The binder covers a mostly helical surface of a tail assembly chaperone, where methionines, leucines and alanines lie among charged side chains, and it also reaches the loop that ends the target's chain. All structures here are modelled, so every effect on binding is a prediction rather than a measurement.

Target: MTFEVPASQASIKQNQFEFKIPGERKGRSLPKMEFLPLGIRNRMAQAAKPLQAAEEAGRKPSDDELEAMGQVQLDLLERYSPGVTDALDETQLSALLVAWQEASGISVGE

Starting binder: GEEEEEEMRRYFRYFFDYPIVQMIYRWLKRNYPDVAERLENADIDDEDEDDLDEEDLELYRFVVRIILENFLPSRRYARLAKRLLRRLPRYLRR

Folding the sequences together gives this model.
Amino acid sequence: MTFEVPASQASIKQNQFEFKIPGERKGRSLPKMEFLPLGIRNRMAQAAKPLQAAEEAGRKPSDDELEAMGQVQLDLLERYSPGVTDALDETQLSALLVAWQEASGISVGE
Amino acid sequence: GEEEEEEMRRYFRYFFDYPIVQMIYRWLKRNYPDVAERLENADIDDEDEDDLDEEDLELYRFVVRIILENFLPSRRYARLAKRLLRRLPRYLRR
Repeated sequence: MTFEVPASQASIKQNQFEFKIPGERKGRSLPKMEFLPLGIRNRMAQAAKPLQAAEEAGRKPSDDELEAMGQVQLDLLERYSPGVTDALDETQLSALLVAWQEASGISVGE
Repeated sequence: GEEEEEEMRRYFRYFFDYPIVQMIYRWLKRNYPDVAERLENADIDDEDEDDLDEEDLELYRFVVRIILENFLPSRRYARLAKRLLRRLPRYLRR
């Protein structure tokens, strides 16, 4: 007898951010940020705390703090869109991250 | 719960702004090394645009344009571009 975990709201298409990489026929998707698994959201929060503290203290984040945040971002993108971090340069990745925030209902400020 | 989700929303801005600033800086160092050096030496992160002298205003406008044209999904994100620019000197100087 195996307990089956109920399906997540994250699997609903309306809760996905859809995008397309130039040169690919198929689109890709990422869960909107509020539907990310708890463990992933906790990793994001843990990586963000030192950066917030640095800004509040008026200091530059350390290279280790920035690298930790970058690694969480790369892991997250690769988890849901394998190969995306190898397909995009800095300008494309930046635009994708902004669009993902906007699609997730997080105002980035226009 | 709900309080936890609100806390996550508060951290999202930090989660994305600094990695994007790092990408902009690396790109500028590669493509416009003199601009990156000027940003390292400029005090434009704590001043209103209206208070900048002519040299710093030129730098400010150029970098805002670069960010809008290359790093953001559209030109409608002028406020975001300016916020990212203000972080570049702080990121670079220390």

Each design mutates the reference, meaning the best binder so far, and is compared with it.

With E5S, M8L, F15D and F16Y, the modelled interaction gets much weaker, and no reliable pose emerges. In the reference, the first helix sets Phe15 against target Met44, Met69 and Val72, and Phe16 against target Met33, Leu97 and Trp100. A charge and a hydroxyl probably suit these greasy surroundings poorly.

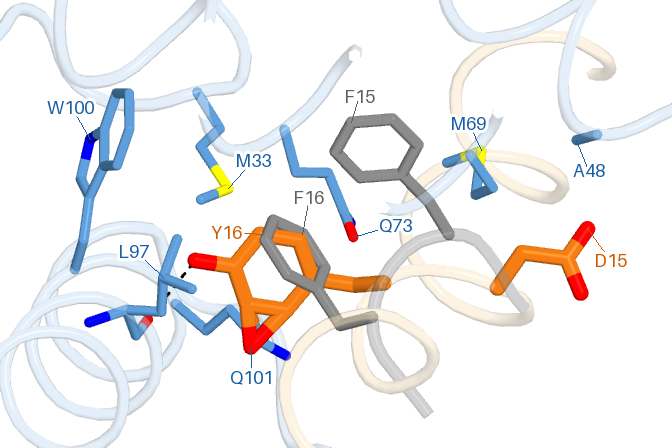
F16Y and F15D near target Met33, Met69 and Trp100, with old side chains gray, new ones orange and target residues blue. The close-ups each come from a single predicted structure, whose polar contacts are dashed; the discussion ignores those that don't recur across predictions.

N70L, F71M, P73G and R79M are predicted to be very harmful, leaving the binder's placement uncertain. Binder Phe71 normally rests on target Glu90, Thr91 and Ser94 and makes backbone hydrogen bonds there, while Pro73 meets target Ala95 and Val98. More flexible replacements may loosen this patch.

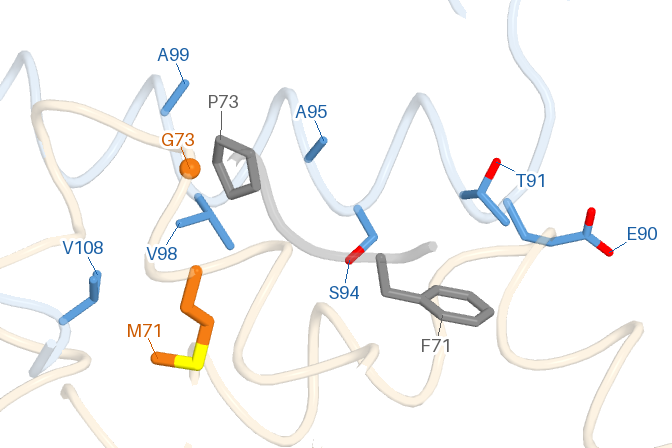
F71M and P73G overlaid on the reference pose, near target Thr91, Ser94 and Val98.

The calculation strongly disfavors Y18N, Y77F, L80F and R94Y, finding no dependable pose. Binder Tyr18 had covered target Leu51 and hydrogen-bonded to Glu55, a reach asparagine lacks. Binder Tyr77 and Leu80 shared target Val98 and Val108, so either site could contribute too.

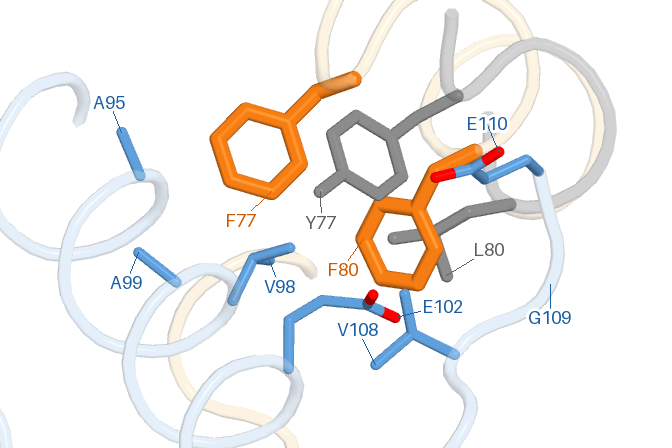
Y77F and L80F overlaid on the reference pose, near target Val98 and Val108.

F15M with N70Q is predicted to be harmless, though no improvement. Binder Met15 keeps the ring's contacts with target Met44, Met69, Val72 and Gln73, suggesting that a flexible nonpolar chain can do this job. Position 70 still only brushes target Thr91.

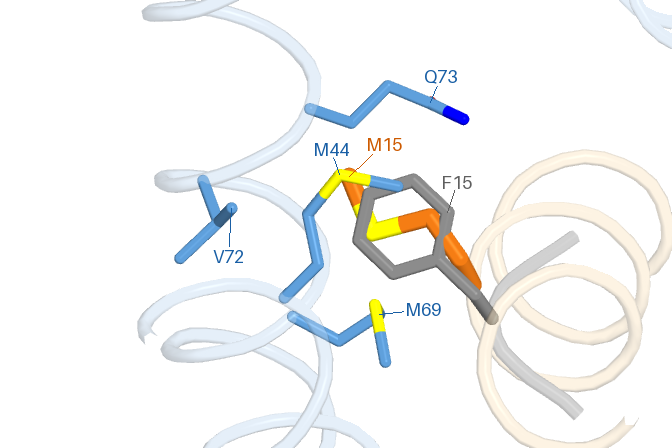
F15M among target Met44, Met69, Val72 and Gln73.

F15R and F16V are predicted to impair binding severely, and the model cannot settle on a pose. Arginine brings charge to the target's methionine patch, while valine probably falls short of the space that binder Phe16 filled.

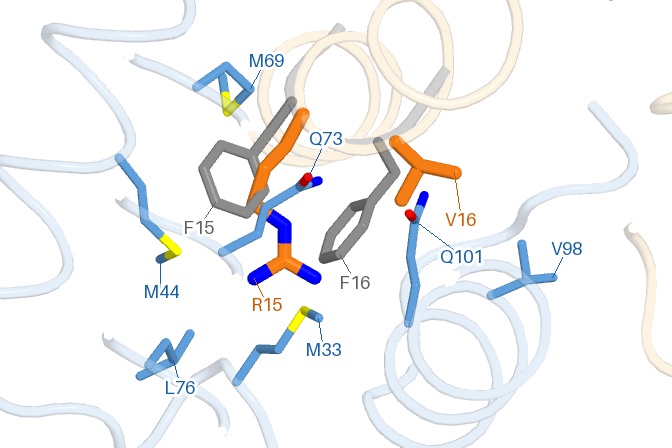
F15R and F16V near target Met33, Met44 and Met69.

A design carrying Y14W, F16Y, L72M and R94L is far inferior by the score, with no trustworthy pose. Binder Tyr14 lay along target Leu51, Gln52 and Glu55, whereas Leu72 and Arg94 hardly engaged. The two aromatic swaps are therefore the likelier causes.

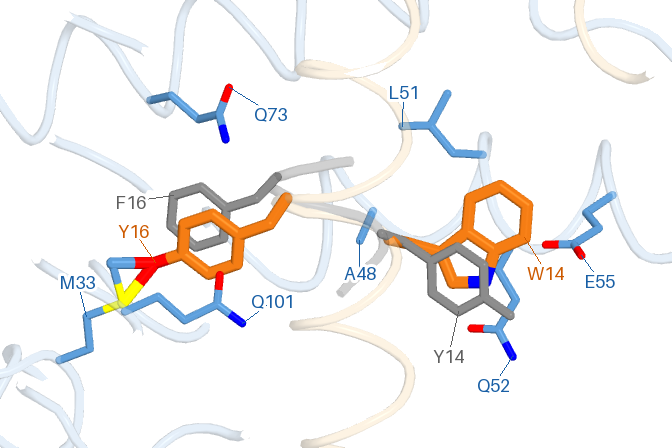
F16Y and Y14W near target Met33, Leu51 and Glu55.

Y14R, F15K, I20L and R30M make the modelled interaction much weaker and its geometry unclear. Position 15 again receives a charge. Methionine also cannot keep binder Arg30's salt bridge to target Glu90, and leucine reshapes a side chain that sat on target Ser94 and Leu97.

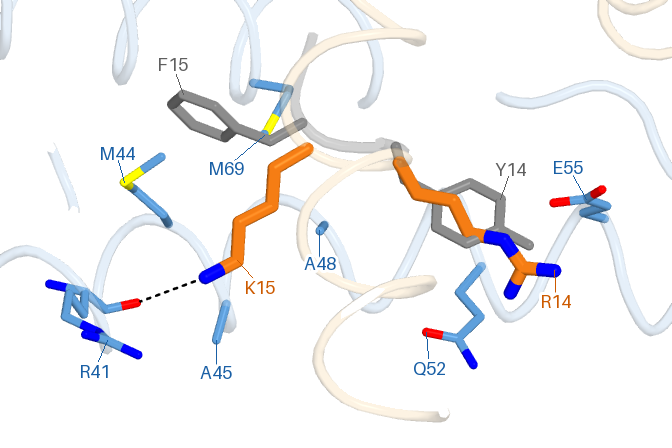
F15K and Y14R near target Met44, Glu55 and Met69.

P19A and M23L are predicted to improve binding, and this design becomes the reference. Both keep their target partners: Met69 and Gln73 for Ala19, and Glu90, Leu93 and Ser94 for Leu23. Replacing proline may relax the first helix, though neither mutation is tested alone. Binder Phe16 gains target Met44 and Arg13 bonds to the backbone of target Ser107, while Tyr18 loses its bond to target Glu55.

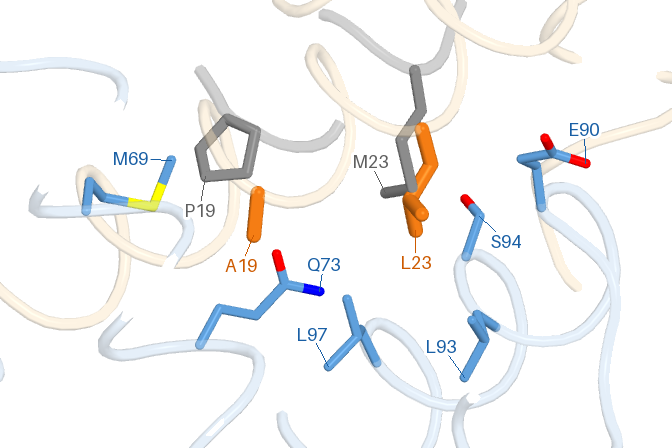
M23L and P19A near target Met69, Gln73, Leu93 and Ser94.

Y14W, N70E, R76Q and R93L together are inferior by the score. Binder Trp14 retains target Gln52 and Glu55, and Leu93 gains target Lys60 and Leu66. Binder Gln76, however, gives up arginine's salt bridges to target Glu102 and Glu110, a plausible source of the loss.

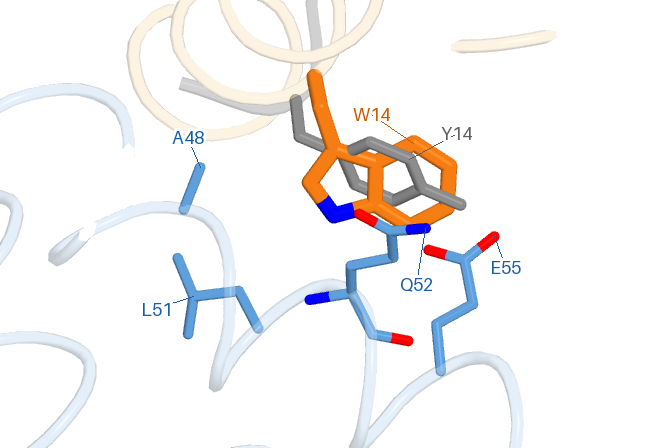
Y14W near target Leu51, Gln52 and Glu55.

The pair L72D and R90Y is predicted to be harmful. Binder Asp72 loses leucine's light touch on target Ala95 and Val98, and Tyr90 only skims the target loop around Lys60. Binder Phe71 also loses its backbone bonds to target Ser94 and Ala95, perhaps unsettled by the charge next door.

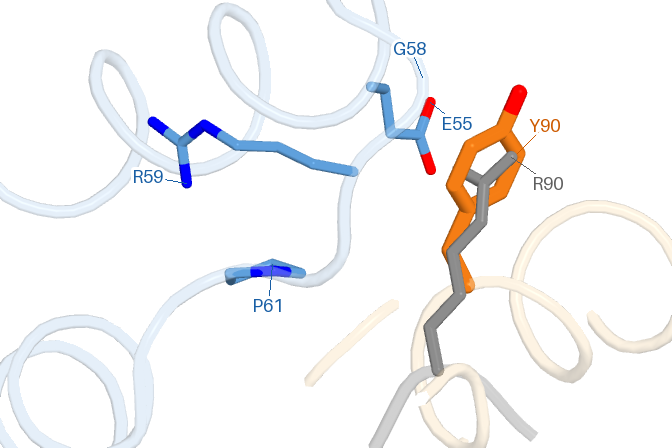
R90Y near target Glu55, Arg59 and Pro61.

With R9E, N70Y, Y91L and L92V, the modelled interaction gets stronger, and all four pass into a new reference. Binder Tyr70 and Leu91 keep their predecessors' contacts with target Thr91 and Leu66, respectively, while Glu9 and Val92 just graze the target. Binder Tyr18 regains its bond to target Glu55, and Ile20 meets target Ser94 again. These small shifts single out no one mutation.

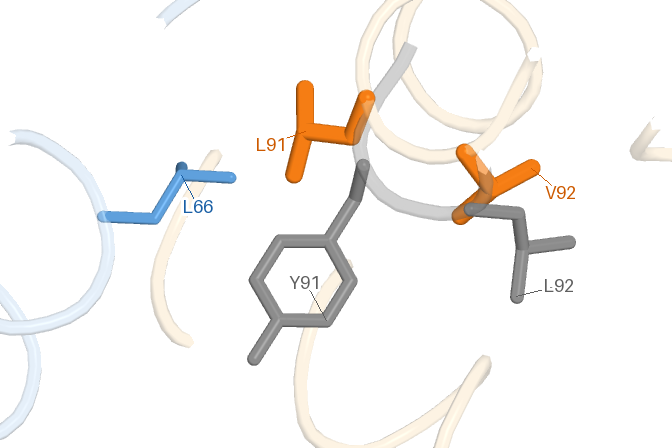
Y91L and L92V near target Leu66.

Y11P and F71L are strongly disfavored by the calculation, which yields no convincing pose. Proline may kink the first helix where Tyr11 lay across target Ala45, Ala48 and Lys49. Leucine, meanwhile, removes the binder's ring from target Thr91 and Ser94.

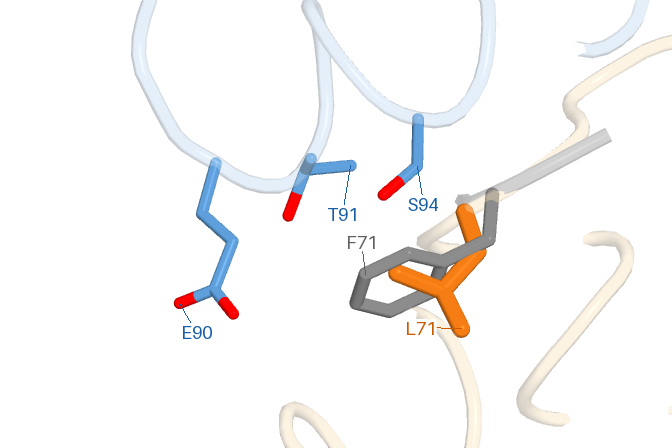
F71L near target Glu90, Thr91 and Ser94.

M8E plus F12Y leaves predicted binding about the same. Binder Glu8 trades contact with target Ala45 for a salt bridge to Arg41. Binder Tyr12 lets go of that arginine but stays against target Met33, Met44 and Ile106.

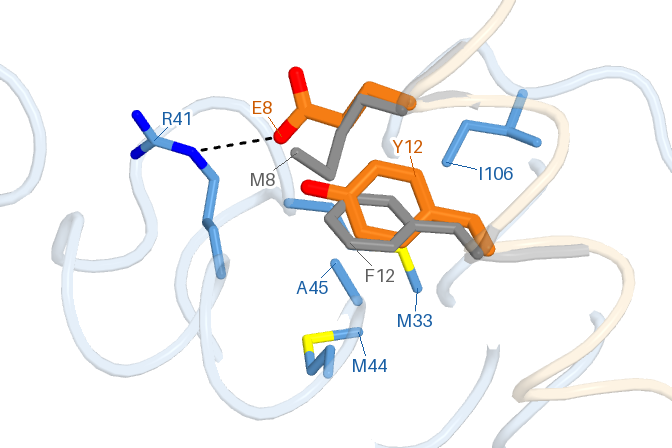
F12Y and M8E near target Met33, Arg41, Ala45 and Ile106.

For E6T with F12Y, the score hardly moves. Binder position 6 has no lasting target contact either way, and Tyr12 holds the same nonpolar partners, so its hydroxyl appears to be tolerated.

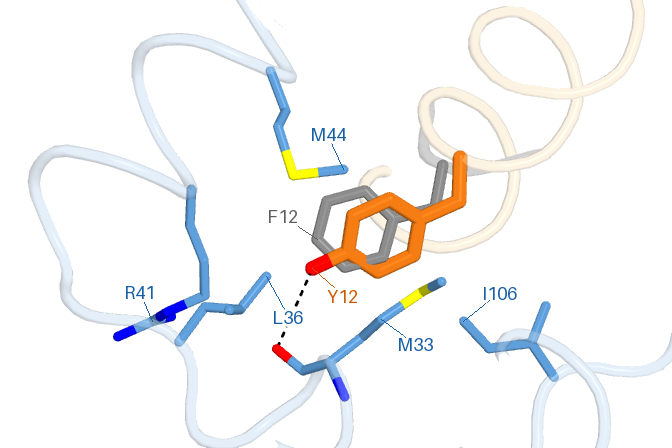
F12Y near target Met33, Met44 and Ile106.

Y11A and F12Y are predicted to be neutral. Binder Ala11 keeps only target Ala45, and Tyr12 retains target Met44 and Ile106. The ring at 11 thus seems dispensable, so any harm from proline there more likely came through the backbone.

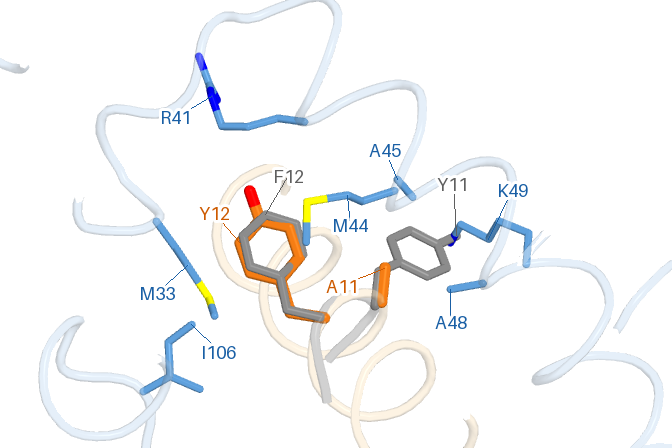
F12Y and Y11A near target Met44, Ala45, Ala48 and Ile106.

The calculation is essentially indifferent to E9T, F12V, Y14Q and F15V. Binder Val12 still reaches target Met33, Met44 and Ile106, while Val15 covers less than before, touching target Ala48 and Met69. There may be compensation from binder Gln14, which hydrogen-bonds to target Glu55 and the Leu51 backbone, and from Thr9, which meets target Ile106.

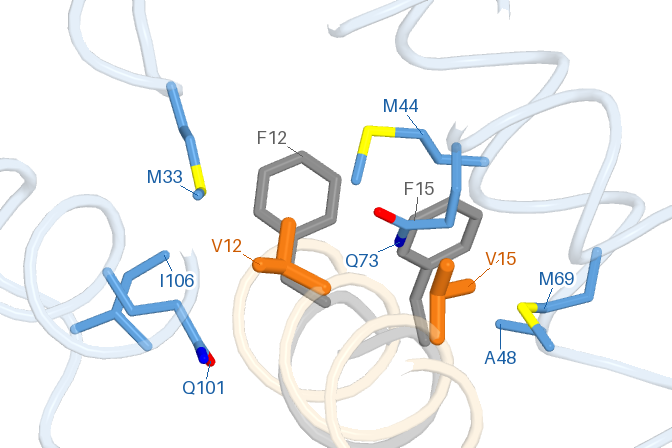
F15V and F12V near target Met33, Met44, Met69 and Ile106.

F16N with L72F is predicted to impair binding greatly. The pose shifts, and binder Asn16 hydrogen-bonds to target Gln101 but abandons Met33, Met44 and Trp100. Binder Phe72 settles against target Val98, yet Phe15 slips off target Met44 and Ala47. A new polar bond apparently cannot repay so much lost nonpolar contact.

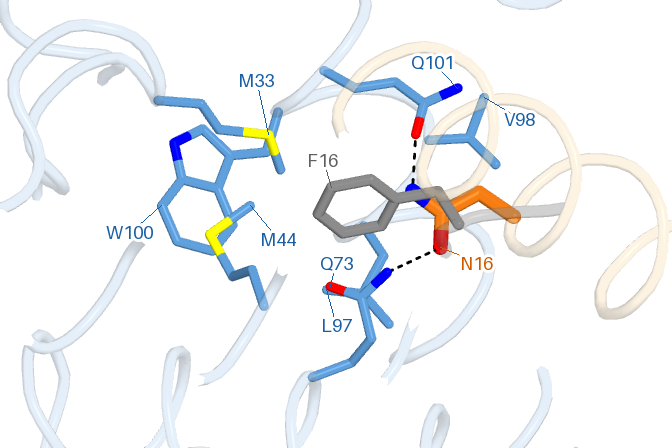
F16N near target Met33, Trp100 and Gln101.

Under Y18I and L23R, the modelled interaction gets weaker. Binder Ile18 leaves target Leu51 and Glu55 for Met69, although Tyr14 picks up the Glu55 bond. Binder Arg23 bonds to target Gln73 but loses Ser94, and its charge may sit badly beside target Leu93.

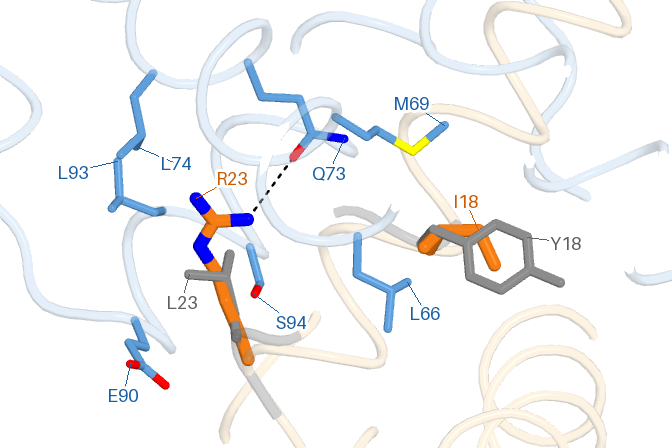
L23R and Y18I near target Met69, Gln73 and Leu93.

F15Y, I20T, Y70H and R76V are far inferior by the score, and give no credible pose. The first two add hydroxyls where the binder met target Met44, Met69 and Leu97, which is probably costly. Valine at 76 also cannot form the salt bridge to target Glu102.

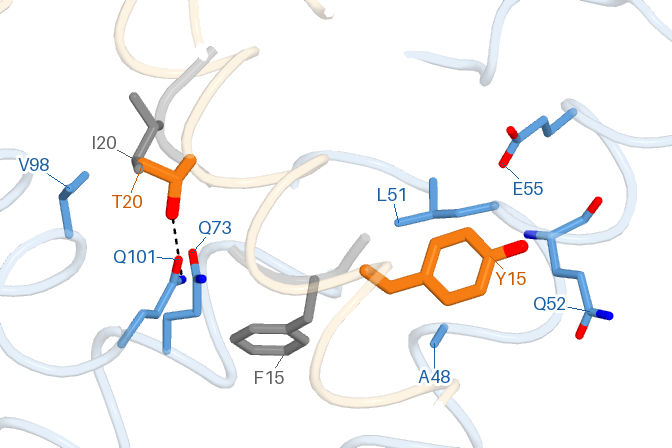
F15Y and I20T with target Ala48, Gln73 and Val98 nearby.

The best design overall carries R9E, P19A, M23L, N70Y, Y91L and L92V. It is far superior to the start by the score, and its interface is modelled with confidence.

Final binder: GEEEEEEMERYFRYFFDYAIVQLIYRWLKRNYPDVAERLENADIDDEDEDDLDEEDLELYRFVVRIILEYFLPSRRYARLAKRLLRRLPRLVRR

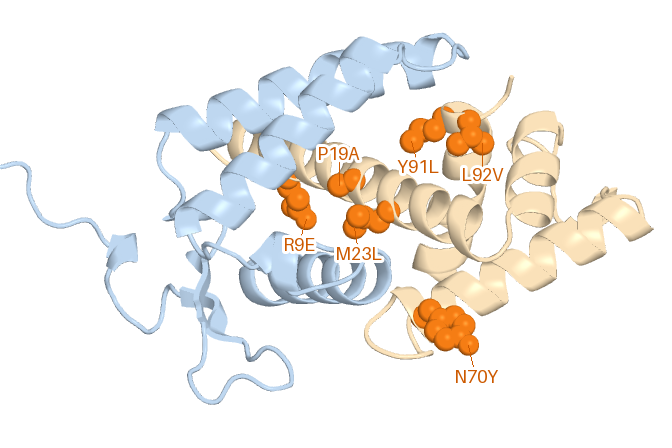
The final complex, with the target pale blue, the binder pale orange and side chains that differ from the start as orange spheres.

The predictions favor a first helix that lays nonpolar side chains over the target's methionines. Keep Phe16 against target Met33, Met44, Leu97 and Trp100: every design replacing it fares much worse, although each has other mutations too. Binder position 15 accepts phenylalanine, methionine or, with neighbouring changes, valine, whereas all designs with a charge or tyrosine there lose heavily. Further along, the favored binder has Ala19, Ile20 and Leu23 facing target Met69, Leu97 and Leu93, respectively. Binder positions 8, 11 and 12 are more forgiving.

Around that core, the calculations favor retaining binder Tyr18 by target Leu51 and Glu55, Phe71 by target Ser94, and Pro73, Tyr77 and Leu80 around target Val98. Binder Arg30 and Arg76 complement target Glu90 and Glu102. These preferences also rest on combined mutations, as does the gain with Tyr70 and Leu91. Avoid proline within the first helix, aspartate next to binder Phe71, and polar groups in the nonpolar core, even when they offer a new hydrogen bond.